Designing a minibinder for a Knr4/Smi1-like protein

The target is a Knr4/Smi1-like domain-containing protein from Actinoplanes.

Target sequence: MNGDWAARLKNATSRATFPYEVDEQQVGPPAPDLDRTMPWMPDDLITLFREVGPISLPDIGNGYFLYPPTPVDRPDRLDDAEIVVFGSNGGGDQYVRTLADGRVLRLQGLAYIDGVFVSNDVGAERVGDDLAYFLDRLVVAVEAFADHGHVTDL

Starting binder: MSKEKKKALEAAKEIKKKFRSDVSVEERLELIEEFLEVMEKYGLVEEYKEEYEEIKEIYEEGKNSPDPEKYIREKALEVANIINDFMWKVAA

Nothing here was measured: every structure and outcome is a computed prediction.

Step 1. If the binder's Ala92 to Ser were adopted, would it be worth keeping? Result: Yes, predicted binding improves. At the end of the chain, alanine has no lasting contact with the target, while serine grazes target Pro19. A small polar group may suit this edge, though so light a touch explains little. This design becomes the reference, the best so far, on which the next change is made.

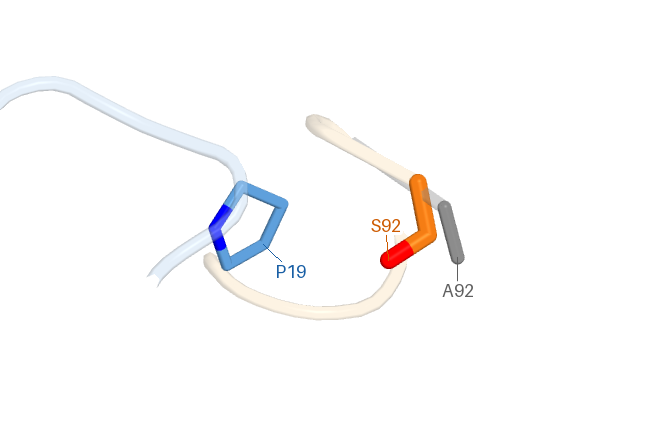
Ala92 to Ser beside target Pro19, with the old side chain gray, the new one orange and target residues blue. Each close-up shows one of several predicted models, with close polar atoms joined by dashes; the text follows the consensus of the predictions, so the two can differ.

Step 2. What's the verdict on Leu77 to Pro with Met87 to Ser? Result: Very unfavorable, with much weaker predicted binding and no reliable placement of the binder. In the reference, these helix 4 residues rest against target Asn62 and Tyr20, respectively. Proline tends to break helices and serine offers little nonpolar surface, so either could be responsible.

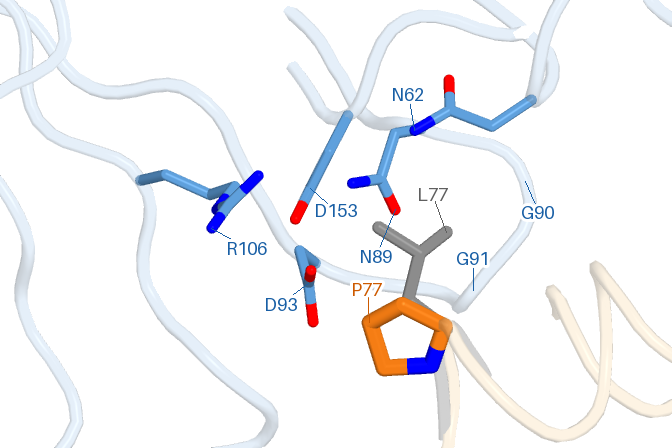
Leu77 to Pro, overlaid on the earlier design's pose, near target Asn62, Asn89 and Gly91.

Step 3. By your best estimate, does Lys13 to His with Arg28 to Gln strengthen, weaken or preserve binding? Result: It weakens it, by this prediction. In helix 1, Lys13 hydrogen-bonds to the backbone of target Glu21, whereas histidine leans on target Val22. In helix 2, Arg28 bonds to the backbone of target Gly91, and the shorter glutamine makes no lasting contact. Losing these backbone bonds may outweigh a new one between binder Asn81 and target Asn62.

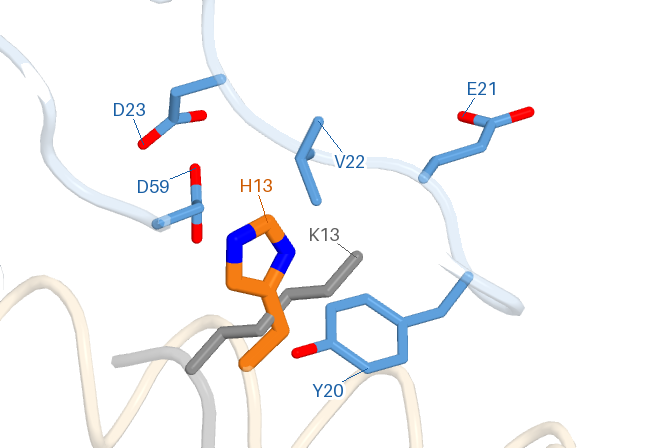
Lys13 to His near target Tyr20, Glu21 and Val22.

Step 4. Would Lys13 to Tyr with Leu77 to His be worth keeping? Result: No, predicted binding declines. Tyrosine gives up the Glu21 bond but lies against the target's Tyr20, Val22 and Asp59, hydrogen-bonding to Asp59 and the Asp23 backbone. His77 touches target Gly91 in place of Asn62, and binder Arg28 loses its backbone bond. The more polar ring may be a poor substitute for leucine. Whatever the cause, extra contacts at one position do not guarantee a better design.

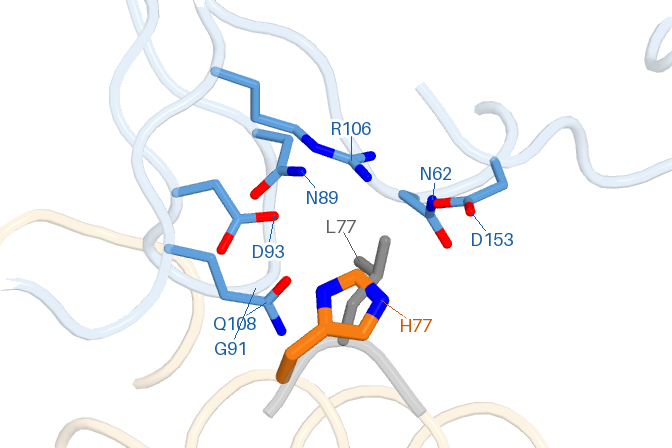
Leu77 to His near target Asn62, Asn89 and Gly91.

Step 5. What's the verdict on Phe19 to Leu with Ala91 to Gln? Result: Strongly unfavorable; predicted binding falls steeply, and no dependable complex emerges. Binder Phe19, in helix 1, only brushes target Gly91 and may mainly support the binder's fold. Ala91, late in helix 4, nestles against target Pro19 and Tyr20, where glutamine may be too long. The two effects cannot be separated.

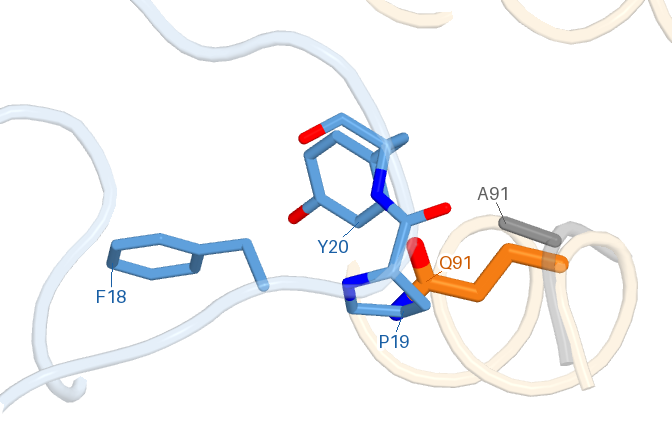
Ala91 to Gln, overlaid on the earlier design's pose, beside target Phe18, Pro19 and Tyr20.

Step 6. Would you expect Asn81 to Met with Ala91 to Tyr to strengthen, weaken or preserve binding? Result: It greatly weakens predicted binding, leaving the binder's position uncertain. Asn81, in helix 4, has only skimmed target Asn62 and Val151, and methionine removes its polar amide. Tyrosine puts a large ring where a methyl group meets target Pro19 and Tyr20. Crowding there is a plausible inference, although position 81 also changes.

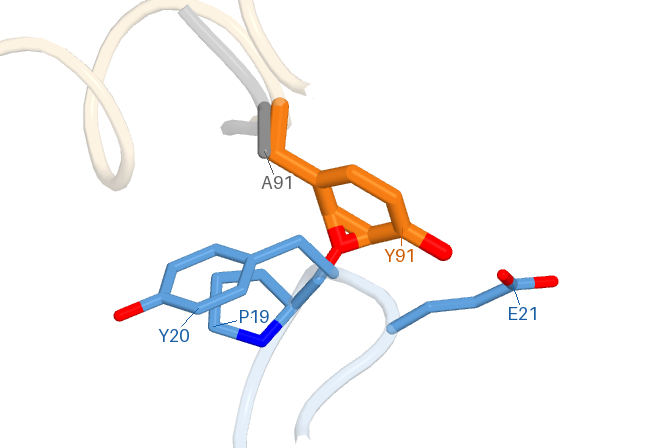
Ala91 to Tyr beside target Pro19, Tyr20 and Glu21.

Step 7. If Arg28 to Lys and Arg73 to Ala were adopted, would they be worth keeping? Result: Yes, modelled binding improves, and this design becomes the reference. Lysine retains the positive charge and the bond to the target's Gly91 backbone. Arg73, in helix 4, bonds to the Gln108 backbone and lies along target residues 108 to 110; alanine keeps only the Gly109 contact. Meanwhile, binder Ala76 settles against target Gly91, and Asn81 bonds to target Asp153. Trimming the arginine may let the helix seat better, but neither change is tested alone.

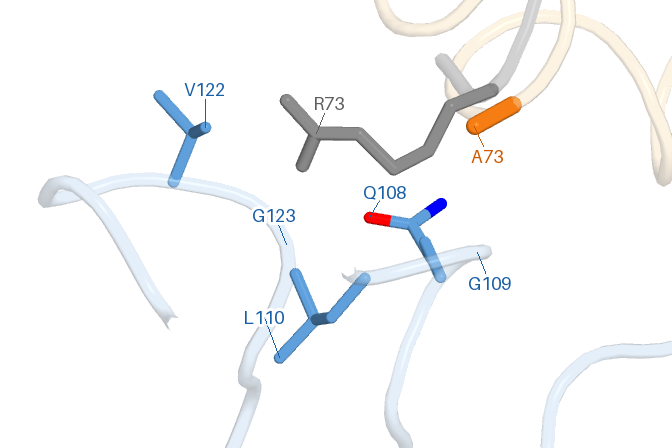
Arg73 to Ala beside target Gln108, Gly109 and Leu110.

Step 8. What's the verdict on Lys89 to Ser? Result: Very unfavorable, with much weaker predicted binding. Neither side chain at this helix 4 position keeps in touch with the target, so direct contacts do not explain it. Elsewhere, binder Leu77 and Asn81 lose target Asp153, with Asn81 switching to Asn62, and Lys16 loses its bond to the target's Pro58 backbone. Serine may destabilize the helix, or the lost positive charge may matter against this acidic target.

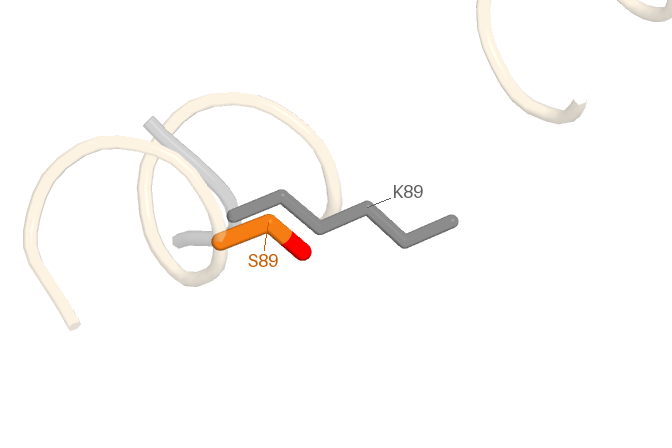
Lys89 to Ser, with no target residue near enough to draw.

Step 9. What is your estimate for Ala80 to Lys: stronger, weaker or unchanged binding? Result: Far weaker, by this prediction. Ala80, in helix 4, lightly touches target Gly90 and Gly91. Lysine hydrogen-bonds to both the side chain and backbone of target Asn62, but binder Lys16 and Lys28 lose their backbone bonds and Arg20 leaves target Phe65. A long, charged side chain here seems to disturb more than it adds.

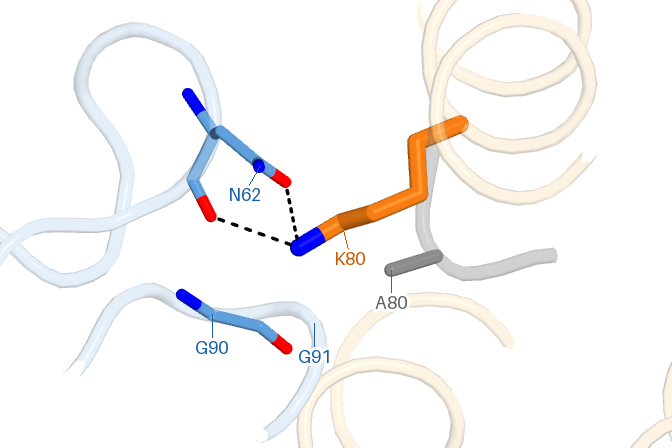
Ala80 to Lys near target Asn62, Gly90 and Gly91.

Step 10. Would Tyr42 to Glu with Asn81 to Asp be worth adopting? Result: Not especially; predicted binding barely changes, and the reference stands. Position 42, in helix 2, has no regular target contact either way. Asp81 trades the hydrogen bond with target Asp153 for one with Asn62, and binder Asn84 gains a bond to the target's Gly61 backbone. Repulsion between Asp81 and nearby Asp153 may cancel these gains.

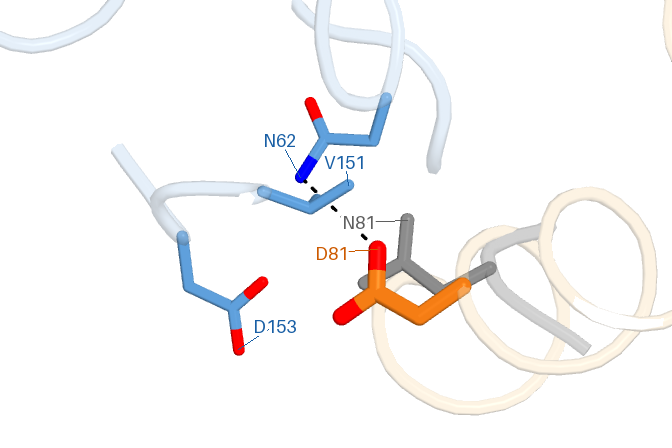
Asn81 to Asp near target Asn62, Val151 and Asp153.

Step 11. What's the verdict on Phe19 to Val with Leu77 to Ala? Result: Strongly unfavorable; predicted binding is much weaker, with no trustworthy docking arrangement. Binder Phe19 only skims target Gly90 and Gly91, while Leu77 presses against Asn62 and Asp153. Both changes remove nonpolar bulk, possibly leaving gaps within the binder and at the interface. Each position has also featured in an earlier losing pair, but neither is isolated.

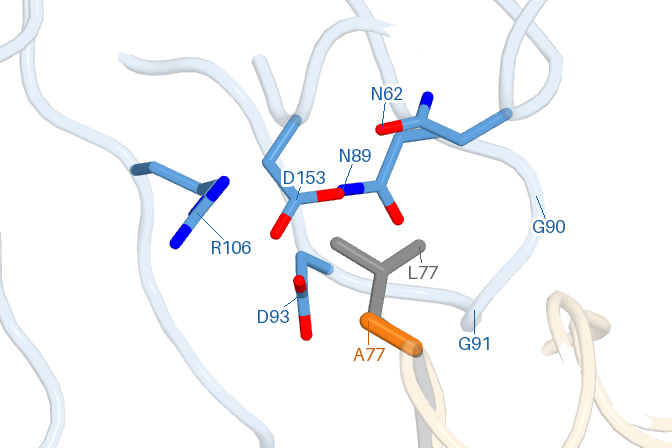
Leu77 to Ala, overlaid on the earlier design's pose, near target Asn62, Gly90 and Asp153.

Step 12. Does Leu9 to Tyr with Trp88 to Val strengthen, weaken or preserve binding? Result: It weakens it sharply in the prediction, and the binder finds no convincing position. Leu9, in helix 1, rests on target Tyr20. Trp88, in helix 4, covers a nonpolar patch formed by target Phe18, Pro19 and Phe145. Valine is probably too small to span that patch, and the larger Tyr9 may add crowding.

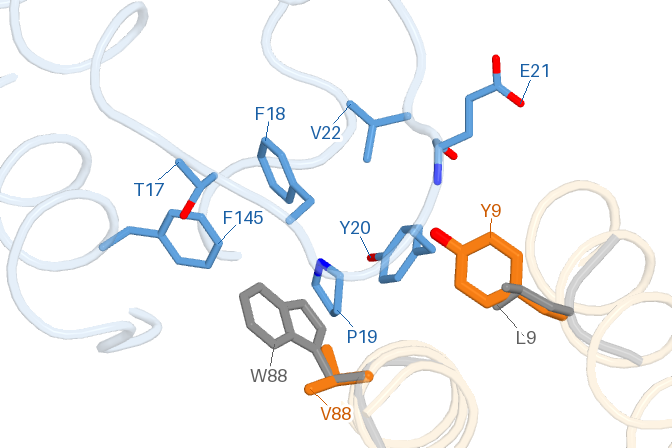
Trp88 to Val and Leu9 to Tyr, overlaid on the earlier design's pose, near target Phe18, Pro19, Tyr20 and Phe145.

Step 13. If Ala80 to Val and Asn81 to Asp were adopted, would they be worth keeping? Result: Yes, predicted binding improves, and this design becomes the reference. Valine packs against target Asn62, where alanine only grazed Gly90 and Gly91. Asp81 leaves target Asp153 to touch and hydrogen-bond with Asn62. Binder Arg20, in helix 1, leaves target Phe65 and bonds to the backbones of Pro58, Asn62 and Gly90, although Lys16 loses its Pro58 bond and Lys17 its salt bridge to target Asp23. Since Asp81 came with no gain in step 10, compact, nonpolar valine may be the difference, alone or in partnership.

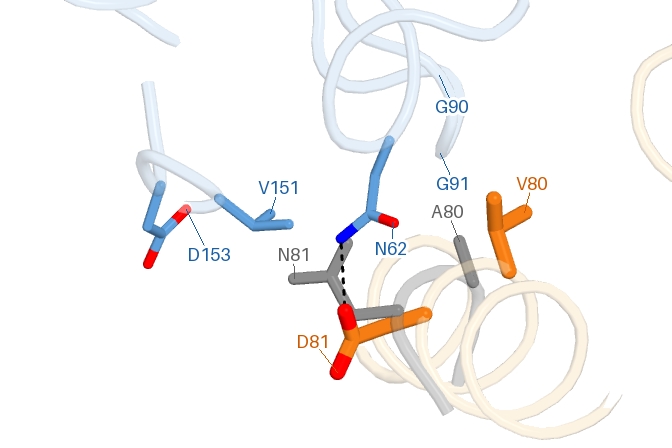
Asn81 to Asp and Ala80 to Val near target Asn62, Gly90, Gly91 and Asp153.

Step 14. What's the verdict on the binder's Gly62 to Ala with Ala76 to Gly? Result: Unfavorable, with weaker predicted binding. Position 62, in helix 3, holds no target contact before or after. In helix 4, Ala76 sits against target Gly91, which glycine scarcely reaches. Binder Arg20 also exchanges its backbone bonds for packing on target Phe65 and Gly90. Removing the methyl group may loosen both the contact and the helix.

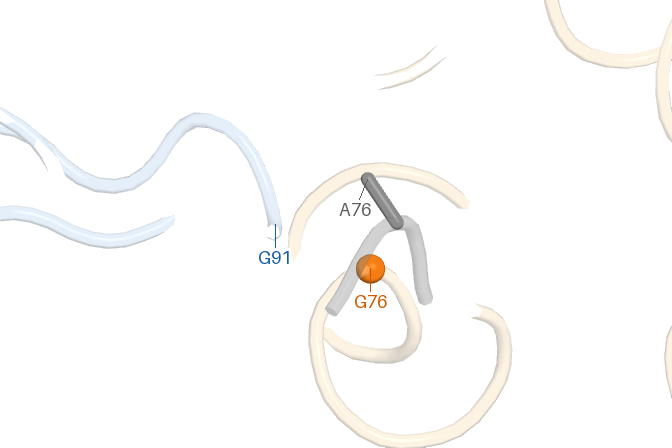
Ala76 to Gly beside target Gly91.

Step 15. By your estimate, does Lys13 to Ile with Ala73 to Leu strengthen, weaken or preserve binding? Result: It roughly preserves predicted binding, so the reference stays. Lys13 now only grazes target Glu21, and isoleucine just brushes Tyr20 and Glu21. Leu73, like alanine, skims target Asp93, Gln108 and Gly109. Binder Lys17 and Arg20 gain salt bridges to target Asp23, while Arg20 loses its Asn62 and Gly90 bonds. The added nonpolar bulk apparently finds little to bury.

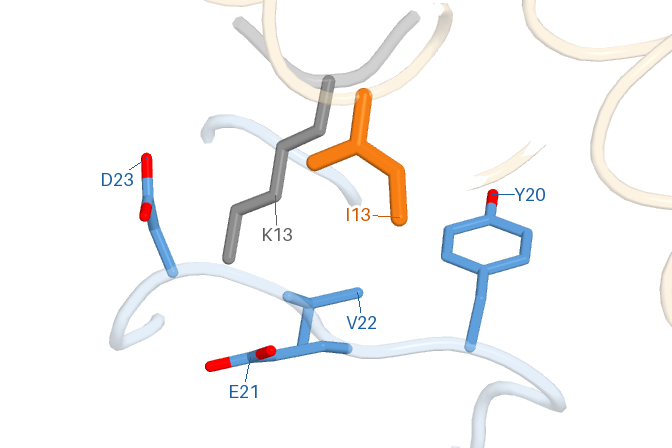
Lys13 to Ile near target Tyr20 and Glu21.

Step 16. Would Asp81 to Glu be worth adopting? Result: Not especially; predicted binding hardly moves, and the reference is unchanged. Glutamate keeps the negative charge and still lies against target Asn62, but loses the hydrogen bond. That bond appears dispensable, or glutamate's greater liking for helices compensates.

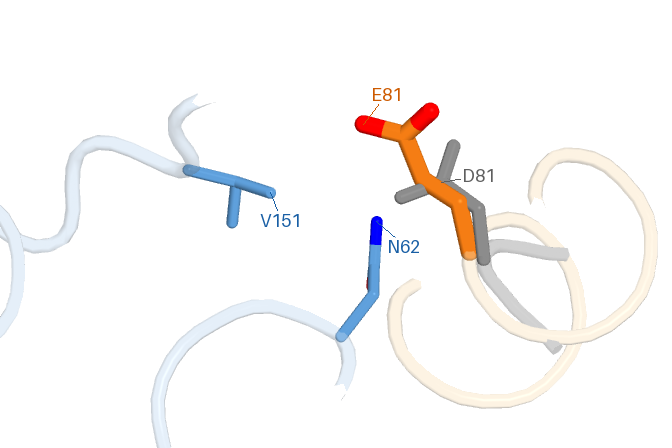
Asp81 to Glu near target Asn62 and Val151.

Step 17. What's the verdict on Lys13 to Leu with Ala91 to Lys? Result: Very unfavorable; predicted binding drops steeply, and the binder cannot be placed with confidence. Lys13 has only a faint contact with target Glu21, and the similar isoleucine change was tolerated in step 15. Suspicion therefore falls on position 91, where a long, charged side chain replaces the alanine fitted against target Pro19 and Tyr20.

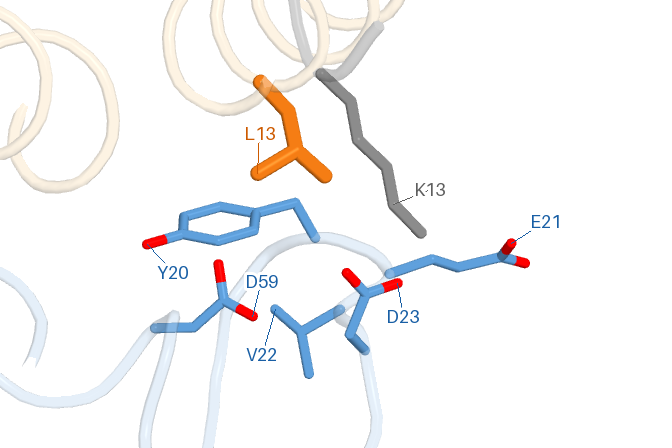
Lys13 to Leu near target Tyr20, Glu21 and Val22.

Step 18. Would you expect Asn84 to Thr with Trp88 to Val to strengthen, weaken or preserve binding? Result: It weakens it, by this prediction. Asn84, in helix 4, hydrogen-bonds to target Asn62, whereas threonine merely brushes Tyr20. Val88 keeps target Tyr20 but loses tryptophan's reach to Phe18, Pro19 and Phe145. Binder Val80 and Asp81 also stop packing against Asn62, though Leu77 now meets it. Both the polar and the nonpolar anchor seem to loosen.

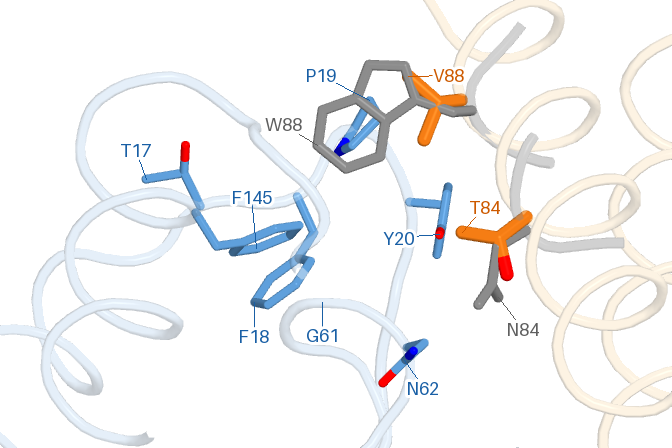
Trp88 to Val and Asn84 to Thr near target Phe18, Pro19, Tyr20, Asn62 and Phe145.

The best design is the one from step 13, carrying Arg28 to Lys, Arg73 to Ala, Ala80 to Val, Asn81 to Asp and Ala92 to Ser. It is predicted to bind far better than the start, with a confidently modelled interface.

Final binder: MSKEKKKALEAAKEIKKKFRSDVSVEEKLELIEEFLEVMEKYGLVEEYKEEYEEIKEIYEEGKNSPDPEKYIAEKALEVVDIINDFMWKVAS

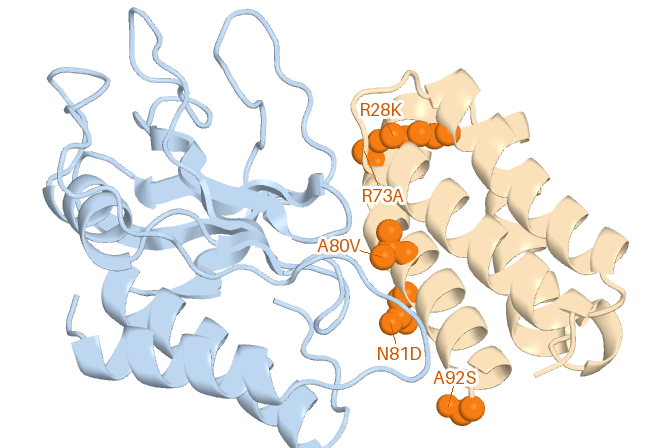
The whole final complex, with the target pale blue, the binder pale orange and side chains that differ from the start as orange spheres.

What does this target want from a binder? The predictions favor helix 4 lying across a surface made mostly of loops. At one end, the target's Phe18, Pro19, Tyr20 and Phe145 suit a large aromatic at binder position 88 and a small alanine at 91, with nonpolar Leu9 and Met87 against Tyr20. Further along, target Asn89, Gly90 and Gly91 suit Ala76 and Leu77, while Asn62 takes compact Val80, a hydrogen bond from Asn84, and either Asp or Glu at 81. From helix 1, the favored design brings positive side chains: Lys16 pairs with target Asp59, and Arg20 bonds to the loop backbones. Positions 13 and 73 appear more forgiving.

The predictions argue against lysine at 80 and against serine at 89, even though 89 makes no steady contact. With less certainty, because the changes came in pairs, they also discourage enlarging Ala91, shrinking Trp88 or Phe19, replacing Leu77, and putting glycine at 76.